Student: The target is a DUF3775 domain-containing protein from Burkholderiales, with this sequence: MYFVKTPAGQQAFKERHADLSPRLRSAFLLFDGSRSLAQVLDSISALGVGKDDILALVTRGWLTAREAEGEGLEQSSAASEADAEVDAASTSRRYQKAYPMAVAITGGLGLKGFRLNLAVEAAMGYEQLAALAPRIRDAAGEKAYGPLHKALFGAEAP

The starting design is a 68-residue minibinder: SPDDEAEGLYKEALKVFRRQRRRLRRRGLVEGIARAARLILRVFRRQVEKFKTEKARRLYRRLRRILQ

Structure prediction before any mutation:
């Protein structure tokens, strides 16, 4: 079973709706159609976001269930959703490149990096990982952090 | 020393787990406690296995028992 963001949910995200806490905002971003509910719940449980929180988002109309593989269903979205889909593919590539770098950097910091390494291991997408970047920079130093910064925020062009 | 660092990591892992368990219980997310324990154990094991000392191995076994 898969859930996807609705236009109402995206609007609430943009507005920083009071009922969409920072942790819920992070979880909300994971529902891009590429992960099952079980996968998302597994990744966010360490963050204190659970099934009840996700069901509340569905009840509010911010998430909706997708029953198919996602192929063959047409999205009746405005052009802004087309731009969002391109951005999602880009952030997915950035995440996949940056994640092992972040794990390696924070894994080498010993005790002072333990909590950060744990947070990096729990990060399940670009937004969560990018939010950790300042902490990784502060803990690892600018030299060790540099390649990670480029992977997360650098120009993507060839 | 490796044993001192392993002891520090052990204490930190317990602290993180206790805090996370409290948060999850307050949110009614009890199902997430086991996942948090597995994540913390995995990270702790990877951090201390580099030391290759008997104390580090004992601390891992102790942490595993407490978190399970």

How does it sit on the target?

Tutor: All the structures and outcomes here are computed predictions, and none has been measured. Two binder helices lie against a helical patch of the target. From helix 1, Leu9, Glu12, Ala13 and Val16 cover the target's Leu111, Phe114 and Arg115. Glu12 forms a salt bridge with that arginine, and the binder's Lys15 and Arg19 lie near it.

From helix 2, Leu39, Ile40 and Val43 gather around target Leu118. Farther along, Arg46 pairs with target Glu121, Gln47 hydrogen-bonds to target Asn117, and Lys50 to the backbone of target Gly107.

Student: The opening round is F44E. What happens?

Tutor: Predicted affinity falls sharply. Phe44, in helix 2, only grazes target Phe114, yet the variant cannot be placed reliably on the target. Perhaps the ring supports the binder's own core, where a charge would be costly. The starting design remains the parent, the one on which new substitutions are made.

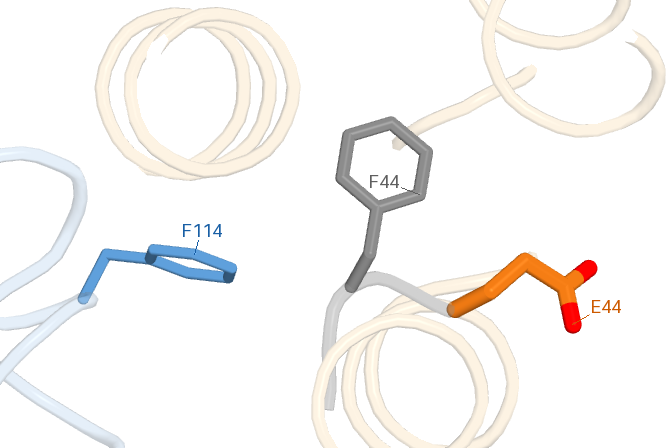
F44E laid onto the parent's pose by target Phe114, with the old side chain gray, the new one orange and target residues blue. In every panel, a dashed line is a polar contact in that particular model; the text goes by what most predictions agree on, which may be fewer bonds.

Student: What about G32E?

Tutor: Predicted binding is about the same, so it is not kept. The binder shifts, but neither residue at this helix 2 position makes a lasting contact with the target.

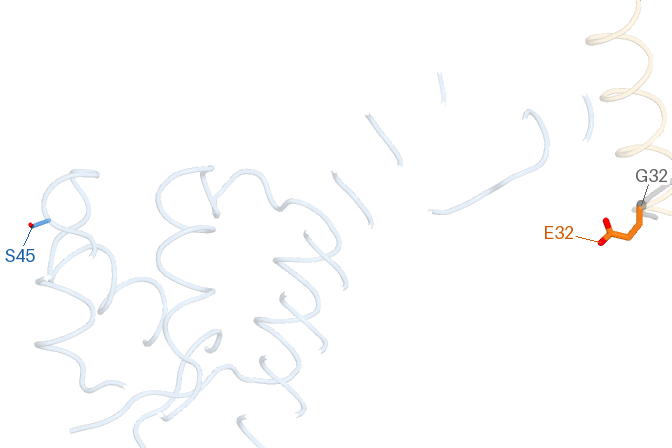
G32E, with target Ser45.

Student: And R19E?

Tutor: Predicted affinity rises. Arg19 in helix 1 holds a positive charge near the target's positive Arg115. Glutamate forms a salt bridge there instead, and the pose adjusts. Turning repulsion into attraction is the likely benefit, and this variant becomes the parent.

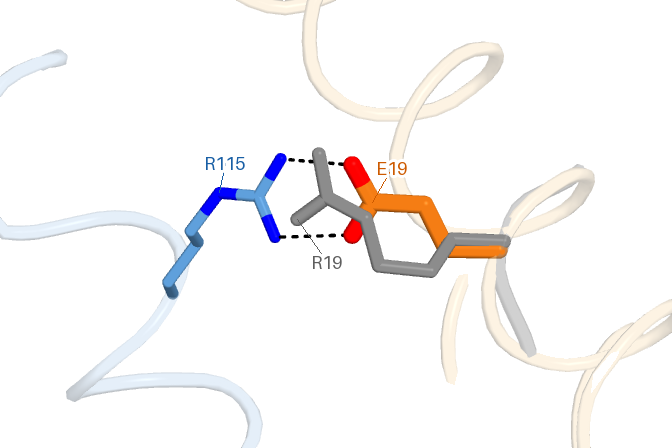
R19E and target Arg115, with the old binder laid onto the new pose.

Student: How does L9F fare?

Tutor: It is predicted to boost binding and is carried forward. Leu9 in helix 1 rests against target Leu111 and Phe114; phenylalanine keeps both and also reaches Gly110. Glycine has no side chain, so it plausibly leaves room for a broad ring. The binder also moves, and its Gln47 gains a hydrogen bond to the backbone of target Gly107, which may contribute.

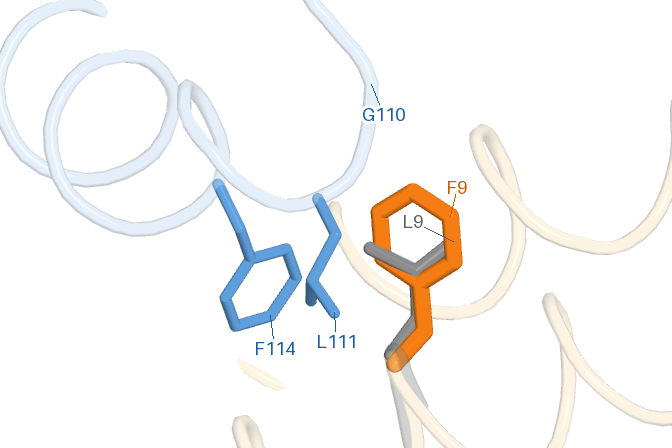
L9F, with target Gly110, Leu111 and Phe114.

Student: What do A13W, L39V and R46L do together?

Tutor: They make a far poorer predicted binder, with no dependable pose. In the parent, Ala13 meets target Phe114, Leu39 spans target Leu118, Glu121 and Ala122, and Arg46 pairs with that glutamate. Tryptophan may crowd the interface, valine has less reach, and leucine cannot form a salt bridge. Their effects cannot be separated here.

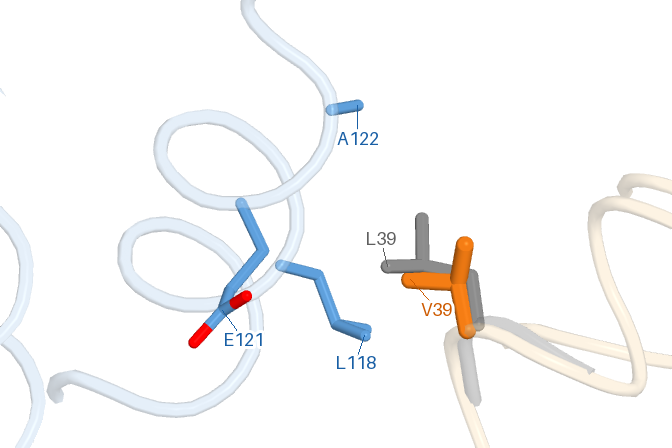
L39V laid onto the parent's pose, with target Leu118, Glu121 and Ala122.

Student: What comes of G8A?

Tutor: It is predicted to be harmless but brings no gain, so Gly8 stays. Either residue in this helix 1 position merely brushes target Leu111.

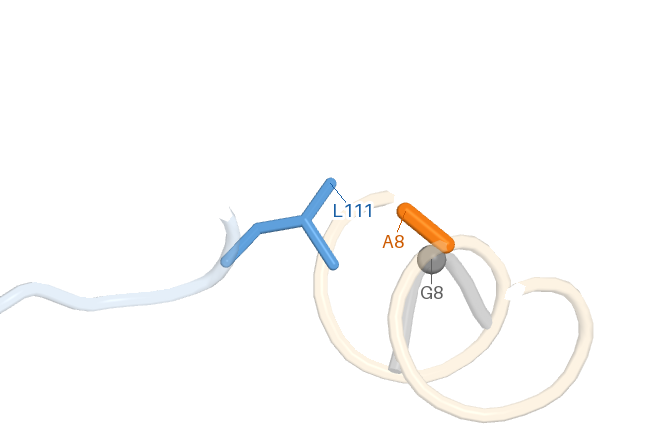
G8A, with target Leu111.

Student: And F17Y?

Tutor: Predicted affinity holds level, and the parent stands. With or without the hydroxyl, this helix 1 ring has no consistent contact with the target.

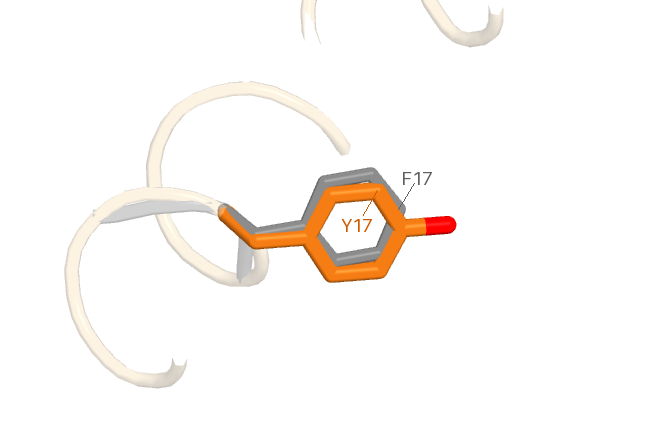
F17Y, with the old binder laid onto the new pose and no target residue close by.

Student: How about V16Y, R42K and R46P in one round?

Tutor: Predicted binding is weaker. Tyr16 lies against target Arg115 and Leu118 as valine does, and Lys42 keeps the salt bridge that the parent's Arg42 makes with target Glu121. Pro46 loses its own bridge to that residue.

The binder's Glu12 and Val43 gain some packing, but the hydrogen bonds from Gln47 to target Asn117 and from Lys50 to target Gly107 disappear. Proline may distort helix 2, though this round does not isolate it.

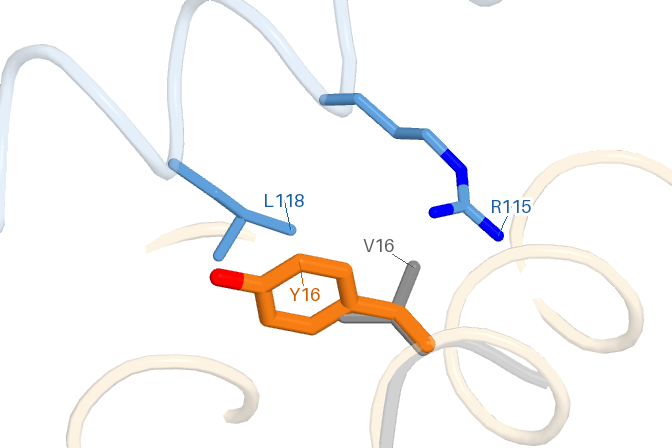
V16Y by target Arg115 and Leu118, with the old binder laid onto the new pose.

Student: What does V16R do on its own?

Tutor: It is predicted to diminish binding. Arginine still touches target Leu118, but where valine nestles against target Arg115, it brings a like charge, probably causing repulsion. The binder's Leu39 also loses target Leu118, and new packing by its Glu12 and Gln47 does not appear to compensate.

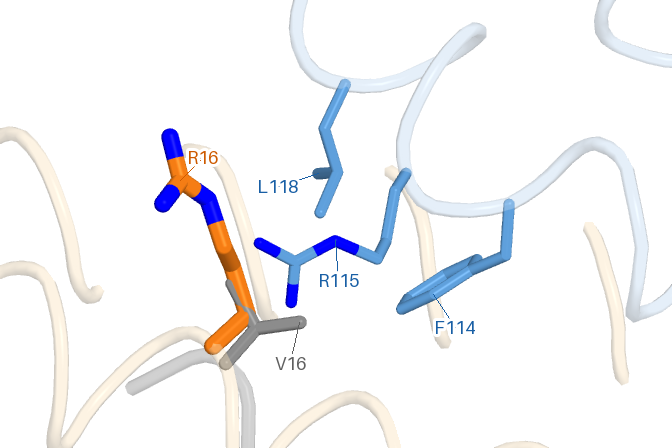
V16R, with target Phe114, Arg115 and Leu118.

Student: And the combination of F17Y, R46K and T53V?

Tutor: That is a better predicted binder, and all three enter the parent. Lys46 keeps arginine's salt bridge to target Glu121, while position 17 and loop position 53 have no steady partner on the target before or after. F17Y alone changes little, which hints at the other two or a joint effect, but the contacts do not explain the gain.

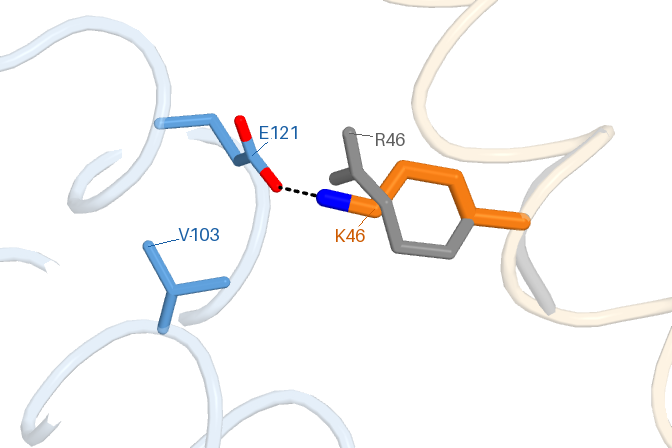
R46K by target Val103 and Glu121, with the old binder laid onto the new pose.

Student: What happens with E31D?

Tutor: Predicted binding hardly moves, and Glu31 stays. This helix 2 glutamate only skims target Pro22, and losing that touch with the shorter aspartate seems to cost little.

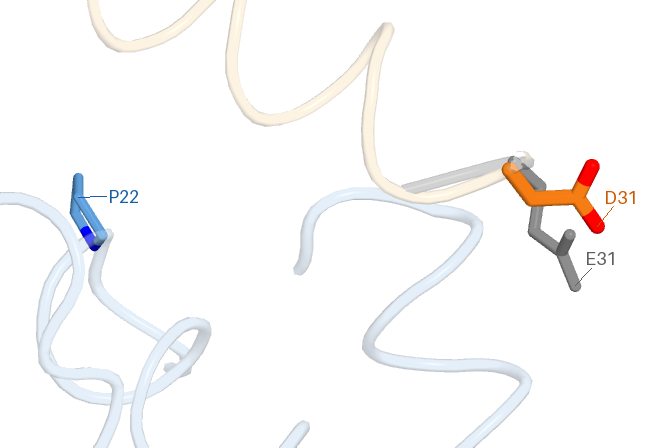
E31D, with target Pro22.

Student: How does V16K turn out?

Tutor: Predicted affinity falls. Like arginine, lysine keeps contact with target Leu118 but sets a positive charge beside target Arg115. The pose shifts, with the binder's Gln47 gaining target Phe114 and its Leu39 again losing Leu118. Both results suggest that this spot suits a compact, uncharged side chain.

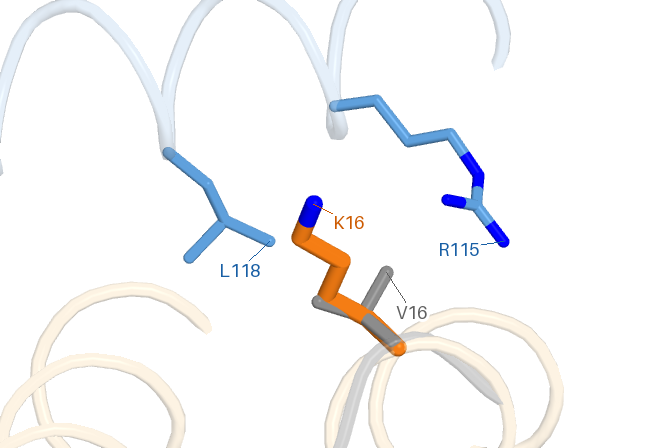
V16K by target Arg115 and Leu118, with the old binder laid onto the new pose.

Student: What about A13L?

Tutor: It is predicted to be very harmful, and no trustworthy pose emerges. Ala13 sits directly against target Phe114, apparently with room for little more than a methyl group. That also fits the earlier round containing A13W.

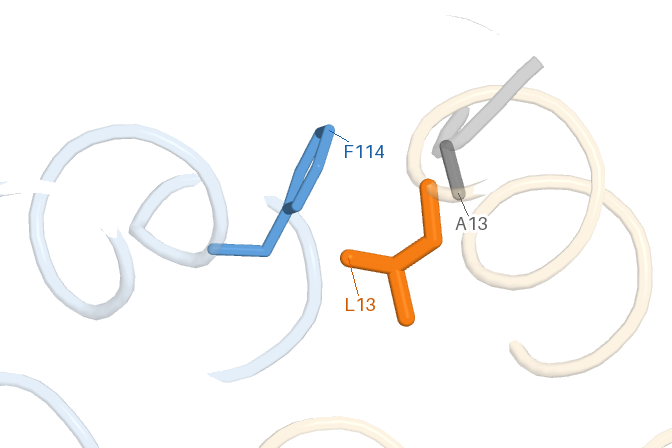
A13L, with target Phe114.

Student: What follows from E31L, L39F and R42A?

Tutor: Predicted binding is much weaker. Leu31 gives up the faint touch on target Pro22, and Ala42 loses the salt bridge to target Glu121. Phe39 meets the same target residues as leucine, but the binder shifts, its Ile40 leaving target Leu118 as its Gln47 meets Phe114. The missing charge and the bulkier ring are both plausible causes.

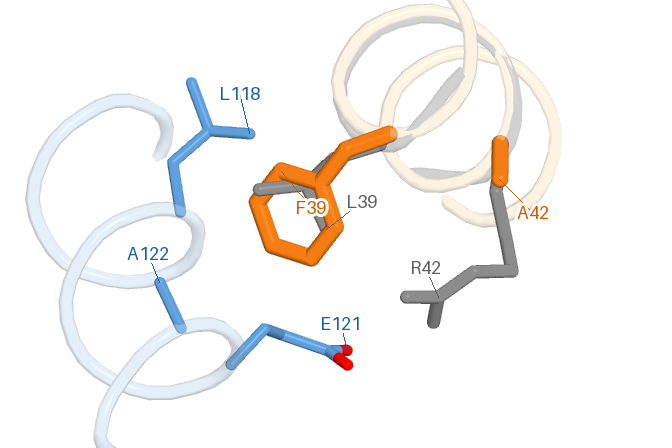
L39F and R42A by target Leu118, Glu121 and Ala122, with the old binder laid onto the new pose.

Student: And E31G?

Tutor: Predicted affinity is essentially unchanged, so the parent stays. The light contact with target Pro22 goes, the pose moves, and the binder's Gln47 settles against target Phe114, all with little net effect.

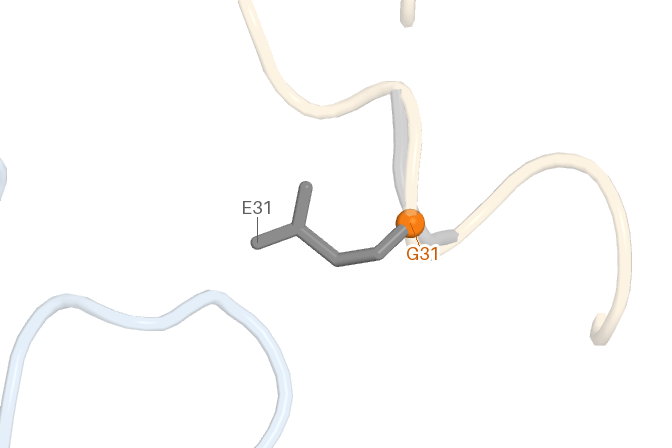
E31G, with the old binder laid onto the new pose and no target residue nearby.

Student: How do E12W, L29D and Q47M fare?

Tutor: Predicted affinity falls steeply, and the binder's placement becomes uncertain. In the parent, Glu12 lies against target Leu111 and Phe114 while pairing with Arg115, and Gln47 hydrogen-bonds to target Gly107 and Asn117. Tryptophan lacks the charge and methionine the amide for those bonds. Leu29 is in a loop with no regular target contact, so it seems a less likely cause, but none is isolated.

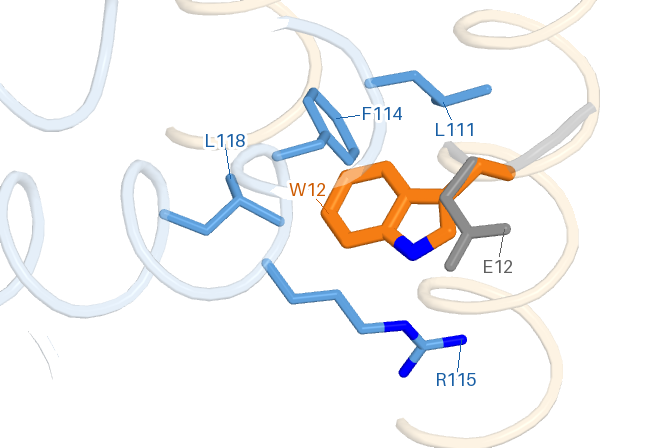
E12W laid onto the parent's pose, with target Leu111, Phe114, Arg115 and Leu118.

Student: What of L29E, E31G and F51L?

Tutor: Together they are predicted to be harmless, without improving on the parent. Loop position 29 and helix 2 position 51 hold no stable target contact either way, and Gly31 gives up only the glancing touch on target Pro22.

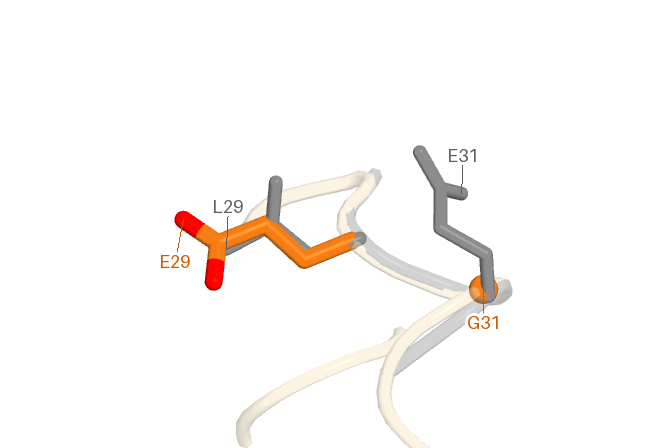
L29E and E31G, with the old binder laid onto the new pose and no target residue in range.

Student: And Q47Y?

Tutor: It is a much poorer predicted binder. Tyrosine hydrogen-bonds to the backbone of target Thr106 and lies against Gly107, Gly110, Phe114 and Asn117. However, glutamine's hydrogen bonds to Gly107 and Asn117 are gone, the pose shifts, and the binder's Leu39 loses target Glu121. The added packing apparently cannot replace a well-placed amide.

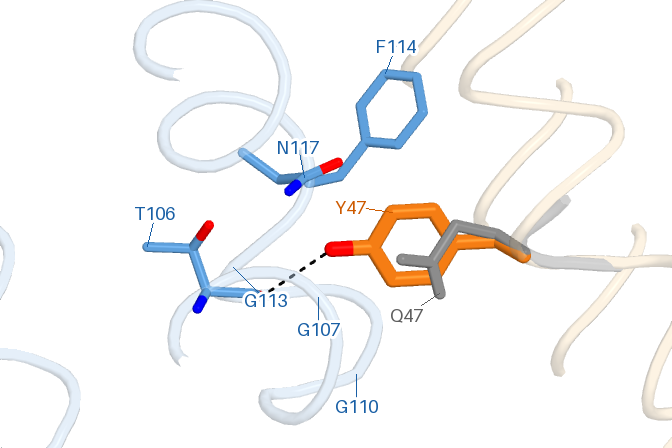
Q47Y by target Thr106, Gly107, Gly110, Gly113, Phe114 and Asn117, with the old binder laid onto the new pose.

Student: Which design comes out best overall?

Tutor: The one carrying L9F, F17Y, R19E, R46K and T53V, whose predicted binding is far stronger than the starting design's, with a confidently modelled interface. Its sequence is: SPDDEAEGFYKEALKVYREQRRRLRRRGLVEGIARAARLILRVFRKQVEKFKVEKARRLYRRLRRILQ

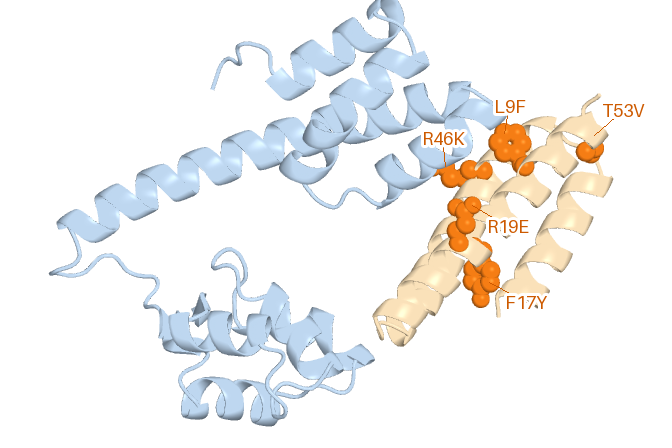
The whole final complex, with the target pale blue, the binder pale orange and side chains that differ from the start as orange spheres.

Student: So what does this target want from a binder?

Tutor: The predictions favor a close nonpolar fit over target Leu111, Phe114 and Leu118. On the binder, that means an aromatic ring at position 9, a small alanine at 13, a compact valine at 16, and aliphatic side chains at 39, 40 and 43, although those last three are never varied alone.

Around that patch they favor complementary charges: Glu12 and Glu19 facing target Arg115, and Arg42 and Lys46 facing target Glu121. The binder's Gln47 supplies hydrogen bonds to target Asn117 and the Gly107 backbone, which Lys50 also reaches.

They disfavor positive charge at binder positions 16 and 19, bulk at 13, tyrosine at 47, glutamate in place of Phe44 and probably proline within helix 2. Positions 8, 17, 31 and 32 tolerate the single substitutions tried, but show no predicted gain from them.